The target is an SDR family oxidoreductase from Helicobacter.

Target sequence: MENILFIVGDTKKKEDIKKAIAKAVEKFGKFDVISLNAGIHRCNTILDISDEELDLIIQTNIYGYVNTMRLAIPYMKEEGGSIVINASDQCFVGKSNSFAYGLTKGALGQITKSLSIDLAPKIRVNAVCAGTIRTPMTEKLFQDFANITHNGNTDFYWQSEREKYPLKKIGQPSEVAELIDFLASPKASFITGELYLIDGGLTAGIPH

Starting minibinder: MSKKNDRRIVFFGNYDMSDKDRKIFLALIKLFLEKGFPVPAQVVDDDEVVDLSEPVDLDDPEEYESIIFKKR

A model of the two together, with the target as the first chain:
Amino acid sequence: MENILFIVGDTKKKEDIKKAIAKAVEKFGKFDVISLNAGIHRCNTILDISDEELDLIIQTNIYGYVNTMRLAIPYMKEEGGSIVINASDQCFVGKSNSFAYGLTKGALGQITKSLSIDLAPKIRVNAVCAGTIRTPMTEKLFQDFANITHNGNTDFYWQSEREKYPLKKIGQPSEVAELIDFLASPKASFITGELYLIDGGLTAGIPH
Amino acid sequence: MSKKNDRRIVFFGNYDMSDKDRKIFLALIKLFLEKGFPVPAQVVDDDEVVDLSEPVDLDDPEEYESIIFKKR
């Protein structure tokens, strides 16, 4: 039997995190599973990132996750539970124009490992590390490029992106959701400390 | 108190989630709705709990925003 709550706040603000946890405690008393899907992305390189943008991304993608887990863990039941962290394939690979995002997702990868050791045997901690997912931002980006280079036809950019992957497809959000659900479930009882790539094979080898 | 075998699952999101994380967040909502569970959602600054019993169209950006940020 699953009792579910989705809750949204500003994870840069510790008070919002406290309110979110208070609402979850009011509903459940204690939790079995915590799933964190709260990252932001901004385009930058080490050459052009401002202090403000770096702080924003670190406060959200590192402090937001750390504070949510730190404040929520005392309310996880004594019999144990599961934490599932939504990270990125950038735990494993760098991507252009993604400097601060990649930095924070690499940190979430190590945080997953550290928490899994410190919270064992009671709490399992795993991350999902997704590759490219089809989103409105990706669609707008390819539409903008296609308007400049291909008379508005985005097929070239979508085909190029798919060709990067051994599986020749772009990931769907539902595929990532199924993995999160599995890792959260008792079916994954012997799985902890793992960074699970779900990336169509992108990081498995060097294409030729 | 919850039943001994009941699982209580909390999904935490951020107002300013990346498009990728928003789509995954919505896909989780859709997954549990398809399994036949009630899916309450709430924004921390709002006492109203929204029941997301309708299927989510992940290809429609306006539904995506409406479901998560209905009162924002």

All structures and outcomes described here are computed predictions; none has been measured.

Round 1 combines V10R and V44S. Binder Val10 lies against target Ala24, Phe28 and Phe31, and binder Val44 against a patch including target Ile7 and Ala20. The design ranks far worse than the start. No reliable pose emerges, but a charge in hydrophobic surroundings and lost nonpolar packing are both plausible causes.

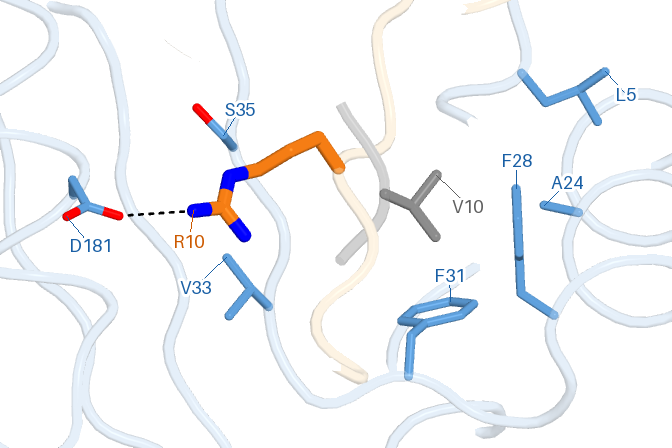
V10R near target Ala24, Phe28 and Phe31, with the old side chain gray, the new one orange and target residues blue. Throughout, dashed lines are the polar contacts of just the one model drawn; the text counts only contacts that most of the models share.

Round 2 tries D19E and Q42E. Binder Asp19 touches target Thr135 and Met137; binder Gln42 rests on target Lys23. The ranking hardly moves, and neither mutation is kept. The binder's Glu19 hydrogen-bonds to target Thr135 and its Glu42 forms a salt bridge with target Lys23, gains perhaps offset by the cost of shedding water.

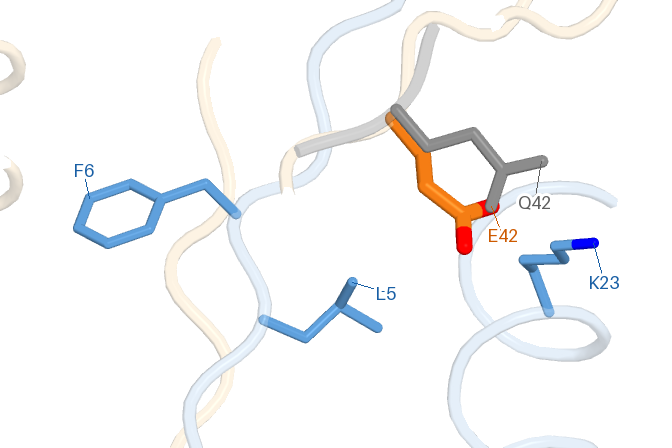
Q42E beside target Leu5, Phe6 and Lys23.

Round 3 places I24L and L28S in the binder's first helix, where Ile24 meets target Val176 and Leu28 meets target Phe6, Ala177 and Ile180. The modelled interface deteriorates sharply. Leucine preserves the contact at 24, whereas serine scarcely reaches its neighbours, suggesting an unfilled hydrophobic space at 28.

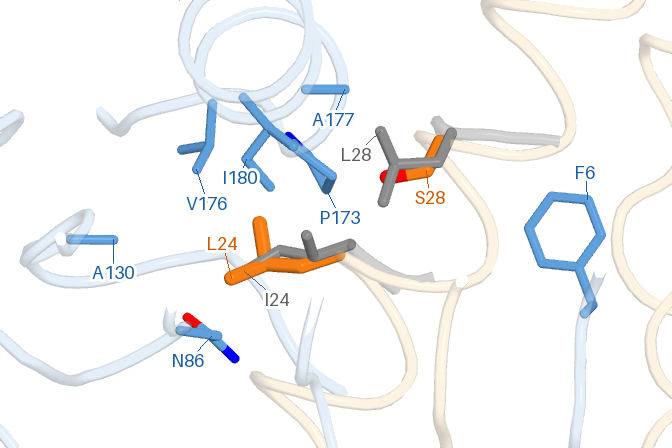
I24L and L28S among target Phe6, Pro173, Val176, Ala177 and Ile180.

Round 4 pairs R8K with I68L. Binder Arg8, in a loop, leans on target Phe28 and Phe31; binder Ile68, in the second helix, touches target Val8. The design ranks about the same and is set aside. Lysine retains the aromatic contacts, and leucine's looser contact with Val8 appears to cost little.

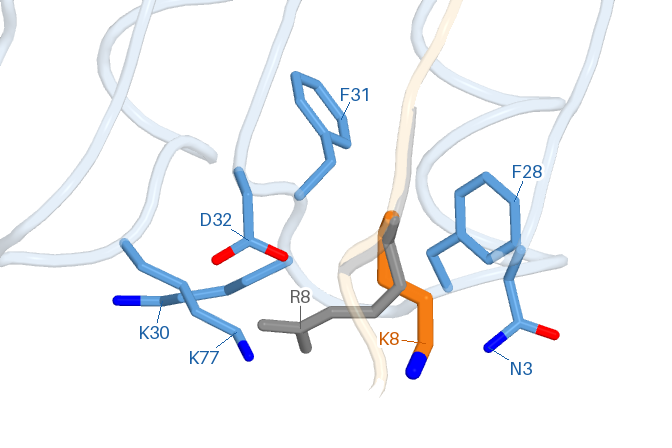
R8K near target Phe28, Phe31, Asp32 and Lys77.

Round 5 makes N5Q, Y15V and L28Y. The binder's Asn5 grazes target Met1, its Tyr15 lies along target Val8 to Asp10, and its Leu28 sits among target Phe6, Ala177 and Ile180. This variant ranks far worse. These contacts persist, and binder Tyr28 adds target Asp181, so they leave the drop unexplained, though tyrosine may crowd the site.

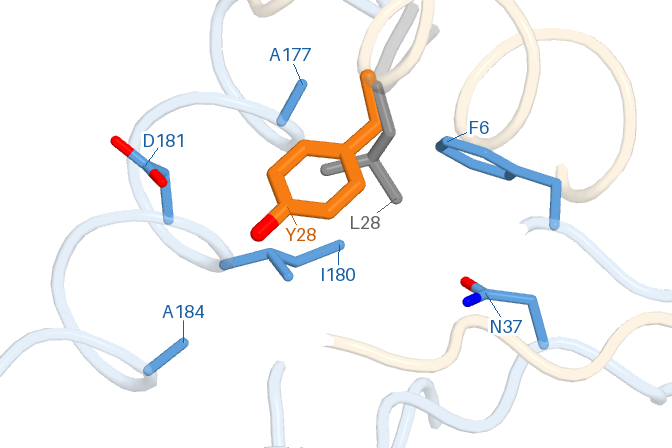
L28Y with target Phe6, Ala177, Ile180 and Asp181.

Round 6 tests F12L and F37L. Phe12, on the binder's first strand, contacts target Ile7, Ala20, Ile21, Ile34 and Thr68; binder Phe37 covers target Glu2 and Ile4. With no appreciable change in rank, the start remains the best design so far. Binder Leu12 keeps the backbone pairing and target Ile7 and Thr68, while binder Leu37 largely loses contact. Neither ring seems essential.

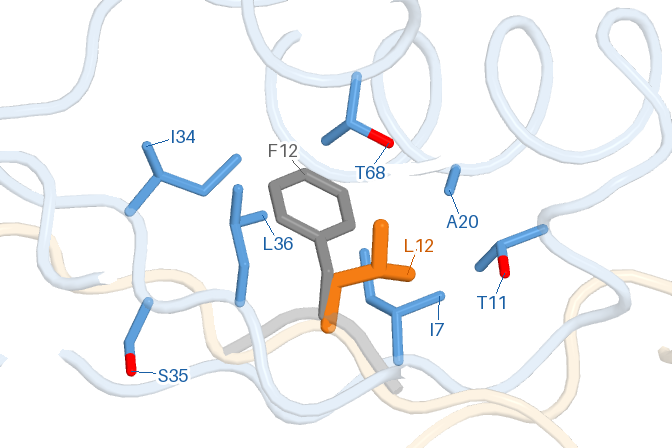
F12L among target Ile7, Thr11, Leu36 and Thr68.

Round 7 introduces I9M and F12I. Binder Ile9 touches target Val33, and binder Phe12 occupies the largely nonpolar site just described. The modelled interface improves, making this the best design so far, and both mutations carry forward. Binder Met9 keeps the same partners; binder Ile12 retains target Ile7, Ile34 and Thr68. Isoleucine's preference for strands may help, but the mutations cannot be credited separately.

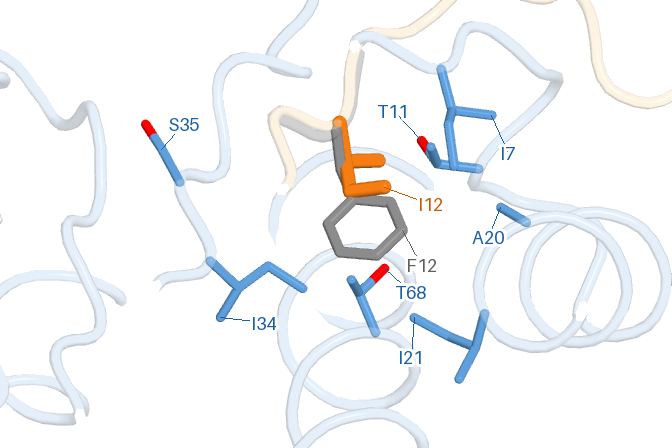
F12I among target Ile7, Ala20, Ile21, Ile34 and Thr68.

Round 8 adds D6F, I12Y and V39W. The binder's Asp6 brushes target Met1, Asn3 and Asp32, its Ile12 meets target Ile7, Ile34 and Thr68, and its Val39 touches target Phe6. The result ranks far worse. The binder cannot be placed with confidence, possibly because the larger rings do not all fit.

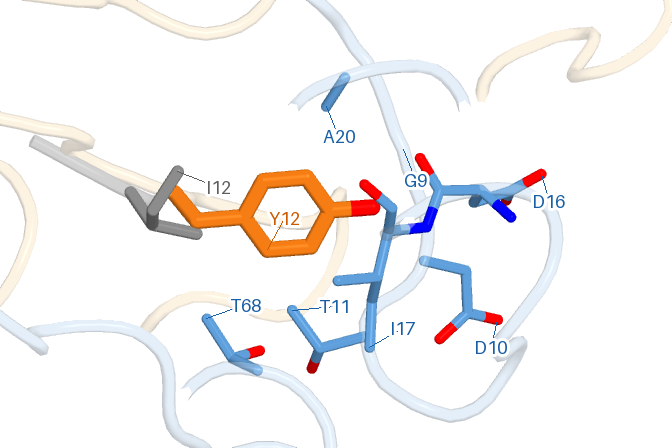
I12Y near target Thr11, Ile17, Ala20 and Thr68.

Round 9 applies N5Q and F11W. Binder Asn5 has no lasting target contact, while binder Phe11 sits against target Ile4, Phe6 and Ser35. The modelled interface deteriorates. Tryptophan trades target Ile4 for Ile180, and binder Ile12 and Asn14 lose contacts, so its bulk may disturb the strand.

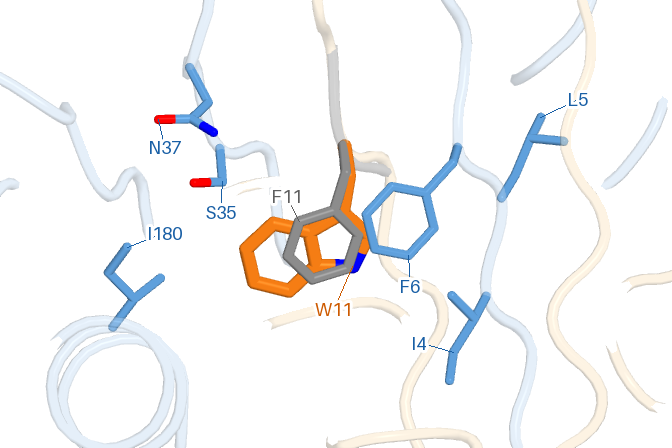
F11W with target Ile4, Phe6, Ser35 and Ile180.

Round 10 combines R8Y and F11Y. Binder Arg8 touches target Phe28 and Phe31 and now forms a salt bridge with target Asp32; binder Phe11 has the partners just named. The design ranks far worse. The salt bridge disappears, and although binder Tyr11 keeps its neighbours, binder Ile12 loses target Ile7 and Ile34. A poorly accommodated hydroxyl at 11 is one possible cause.

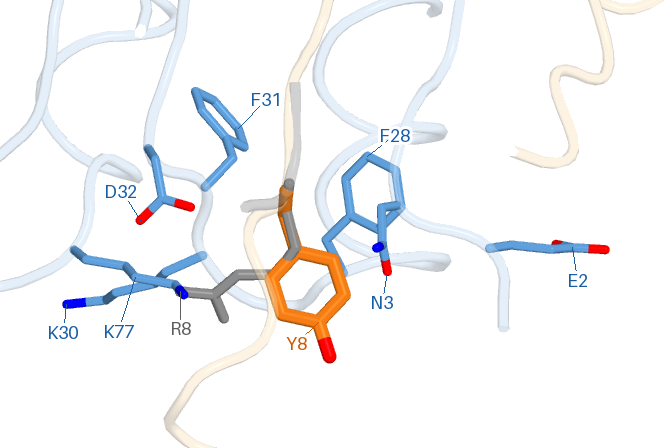
R8Y near target Asn3, Phe28, Phe31, Asp32 and Lys77.

Round 11 makes R8P, P40L and Q42Y. Binder Arg8 engages target Phe28, Phe31 and Asp32. On the binder's second strand, Pro40 touches target Ile4 and Leu5, and Gln42 touches target Lys23. This combination ranks better and becomes the best design so far.

Binder Pro8 keeps the aromatic contacts without the salt bridge and may stiffen its loop. Binder Leu40, with the amide hydrogen that proline lacks, gains a backbone hydrogen bond to target Ile4 and also reaches target Lys27. Binder Tyr42 spans target Ile7 and Lys23. Any of these could contribute.

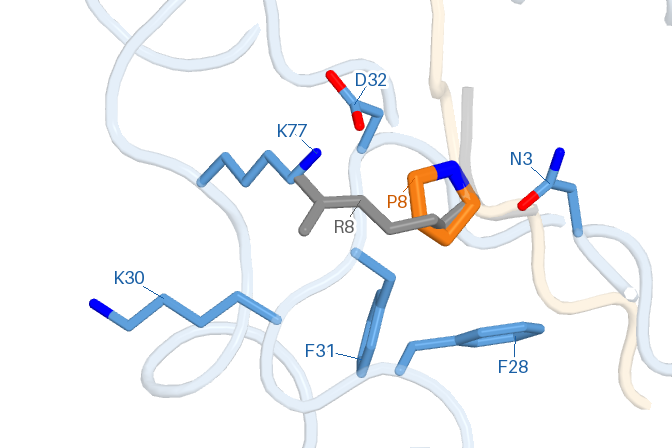
R8P beside target Phe28, Phe31 and Asp32.

Round 12 tries P38K and I68L. Binder Pro38 touches target Glu2, and binder Ile68 target Val8. A large deterioration of the modelled interface follows. The binder shifts, with lysine meeting target Phe28 and leucine target Phe6, while binder Pro8 loses contacts. Since I68L is tolerated in round 4, lost proline rigidity is the likelier cause.

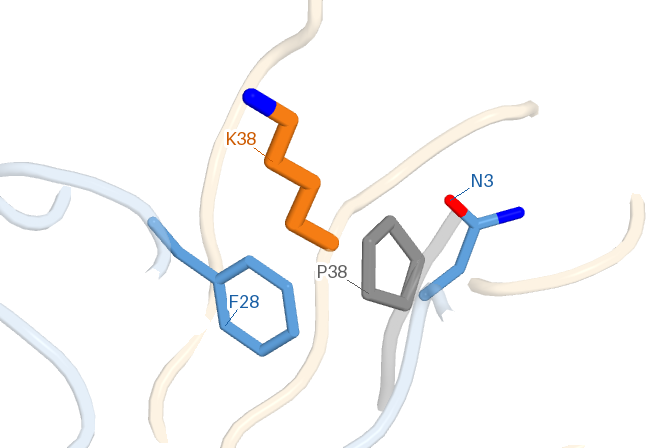
P38K with target Asn3 and Phe28.

Round 13 joins F11Y to the reversions I12F and Y42Q. The binder's Phe11 contacts target Ile4, Phe6 and Ser35, its Ile12 target Ile34 and Thr68, and its Tyr42 target Ile7 and Lys23. The variant ranks far worse, with no dependable pose. Suspicion falls again on tyrosine at 11, though it is never tested alone.

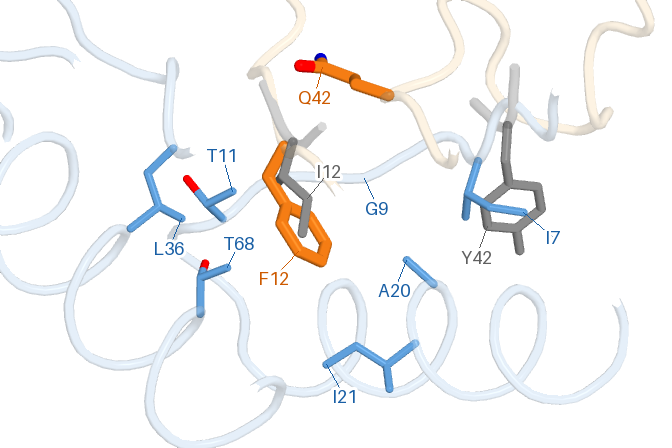
I12F and Y42Q near target Ile7, Ala20, Ile21 and Thr68.

Round 14 tests K23Q and I29V. In the binder's first helix, Lys23 lies against target Pro136 and Pro173, and Ile29 against target Phe6. The modelled interface is essentially unchanged, and neither mutation is adopted. Both replacements preserve these contacts, with glutamine adding target Thr135, which suggests some tolerance here.

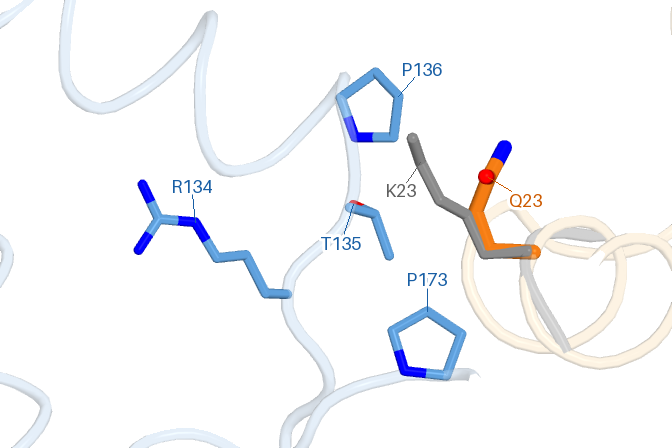
K23Q beside target Thr135, Pro136 and Pro173.

Round 15 brings L31Y, Y42M and V43I. The binder's Leu31 touches target Ala177, Glu178 and Asp181, its Tyr42 pairs through the backbone with target Phe6 and Val8, and its Val43 grazes that valine. The design ranks far worse. Binder Tyr31 keeps its partners, but binder Met42 loses the pairing, while binder Ile43 pairs with target Ile7 and Gly9. The altered strand register may be responsible.

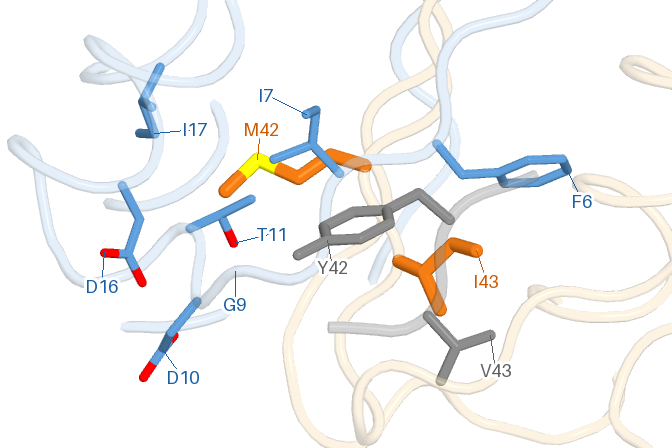
Y42M and V43I with target Phe6, Ile7, Gly9 and Ile17.

Round 16 combines F11V and A41M. Binder Phe11 nestles against target Ile4, Phe6 and Ser35, whereas binder Ala41 only skims target Leu5 and Phe6. The modelled interface deteriorates greatly. In a shifted pose, binder Met41 takes over position 11's packing against target Ile4 and Phe6 and its backbone pairing. Valine may be too small to hold the site, or methionine may compete for it.

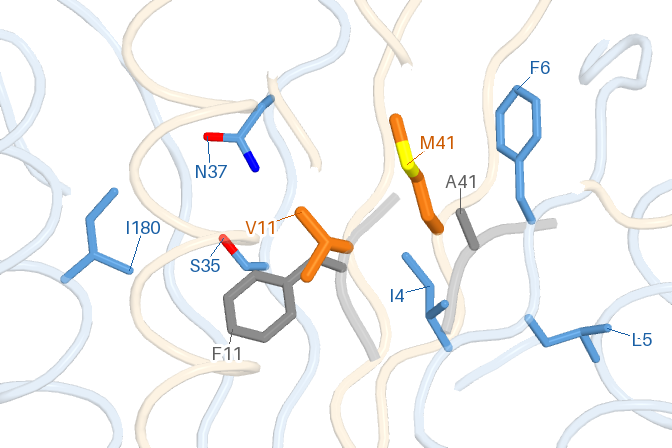
F11V and A41M near target Ile4, Leu5, Phe6 and Ser35.

The best design overall comes from round 11. It carries R8P, I9M, F12I, P40L and Q42Y, ranks better than the start and has a confidently predicted interface.

Final sequence: MSKKNDRPMVFIGNYDMSDKDRKIFLALIKLFLEKGFPVLAYVVDDDEVVDLSEPVDLDDPEEYESIIFKKR

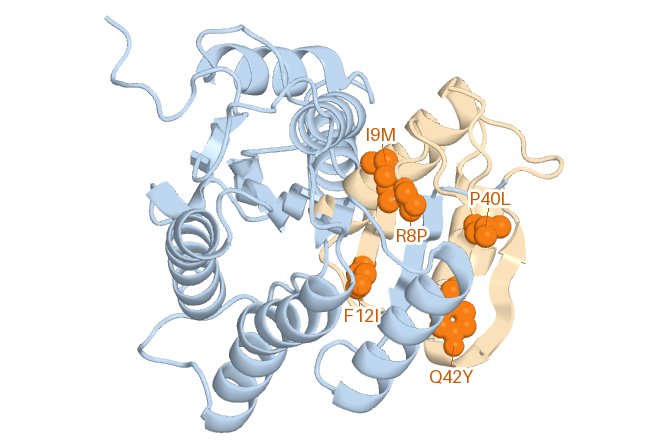
The final complex, with the target pale blue, the binder pale orange and side chains that differ from the start as orange spheres.

For this target, the predictions favor a binder whose strands pair with the target backbone through positions 9 to 13, 40 and 42, supported by well-sized hydrophobic side chains. On the binder, that means keeping Val10, Phe11 and Leu28, with the last two both against target Phe6, and probably Pro38 to shape the loop. Binder Met9 with Ile12, and Pro8 with Leu40 and Tyr42, are favored as groups.

The predictions disfavor designs with a charge at binder position 10, a larger, smaller or hydroxylated side chain at 11, serine or tyrosine at 28, or rearranged strand pairing, although each warning comes from combined mutations. Extra polar side-chain contacts at 19 and 42 bring no evident gain in predicted binding.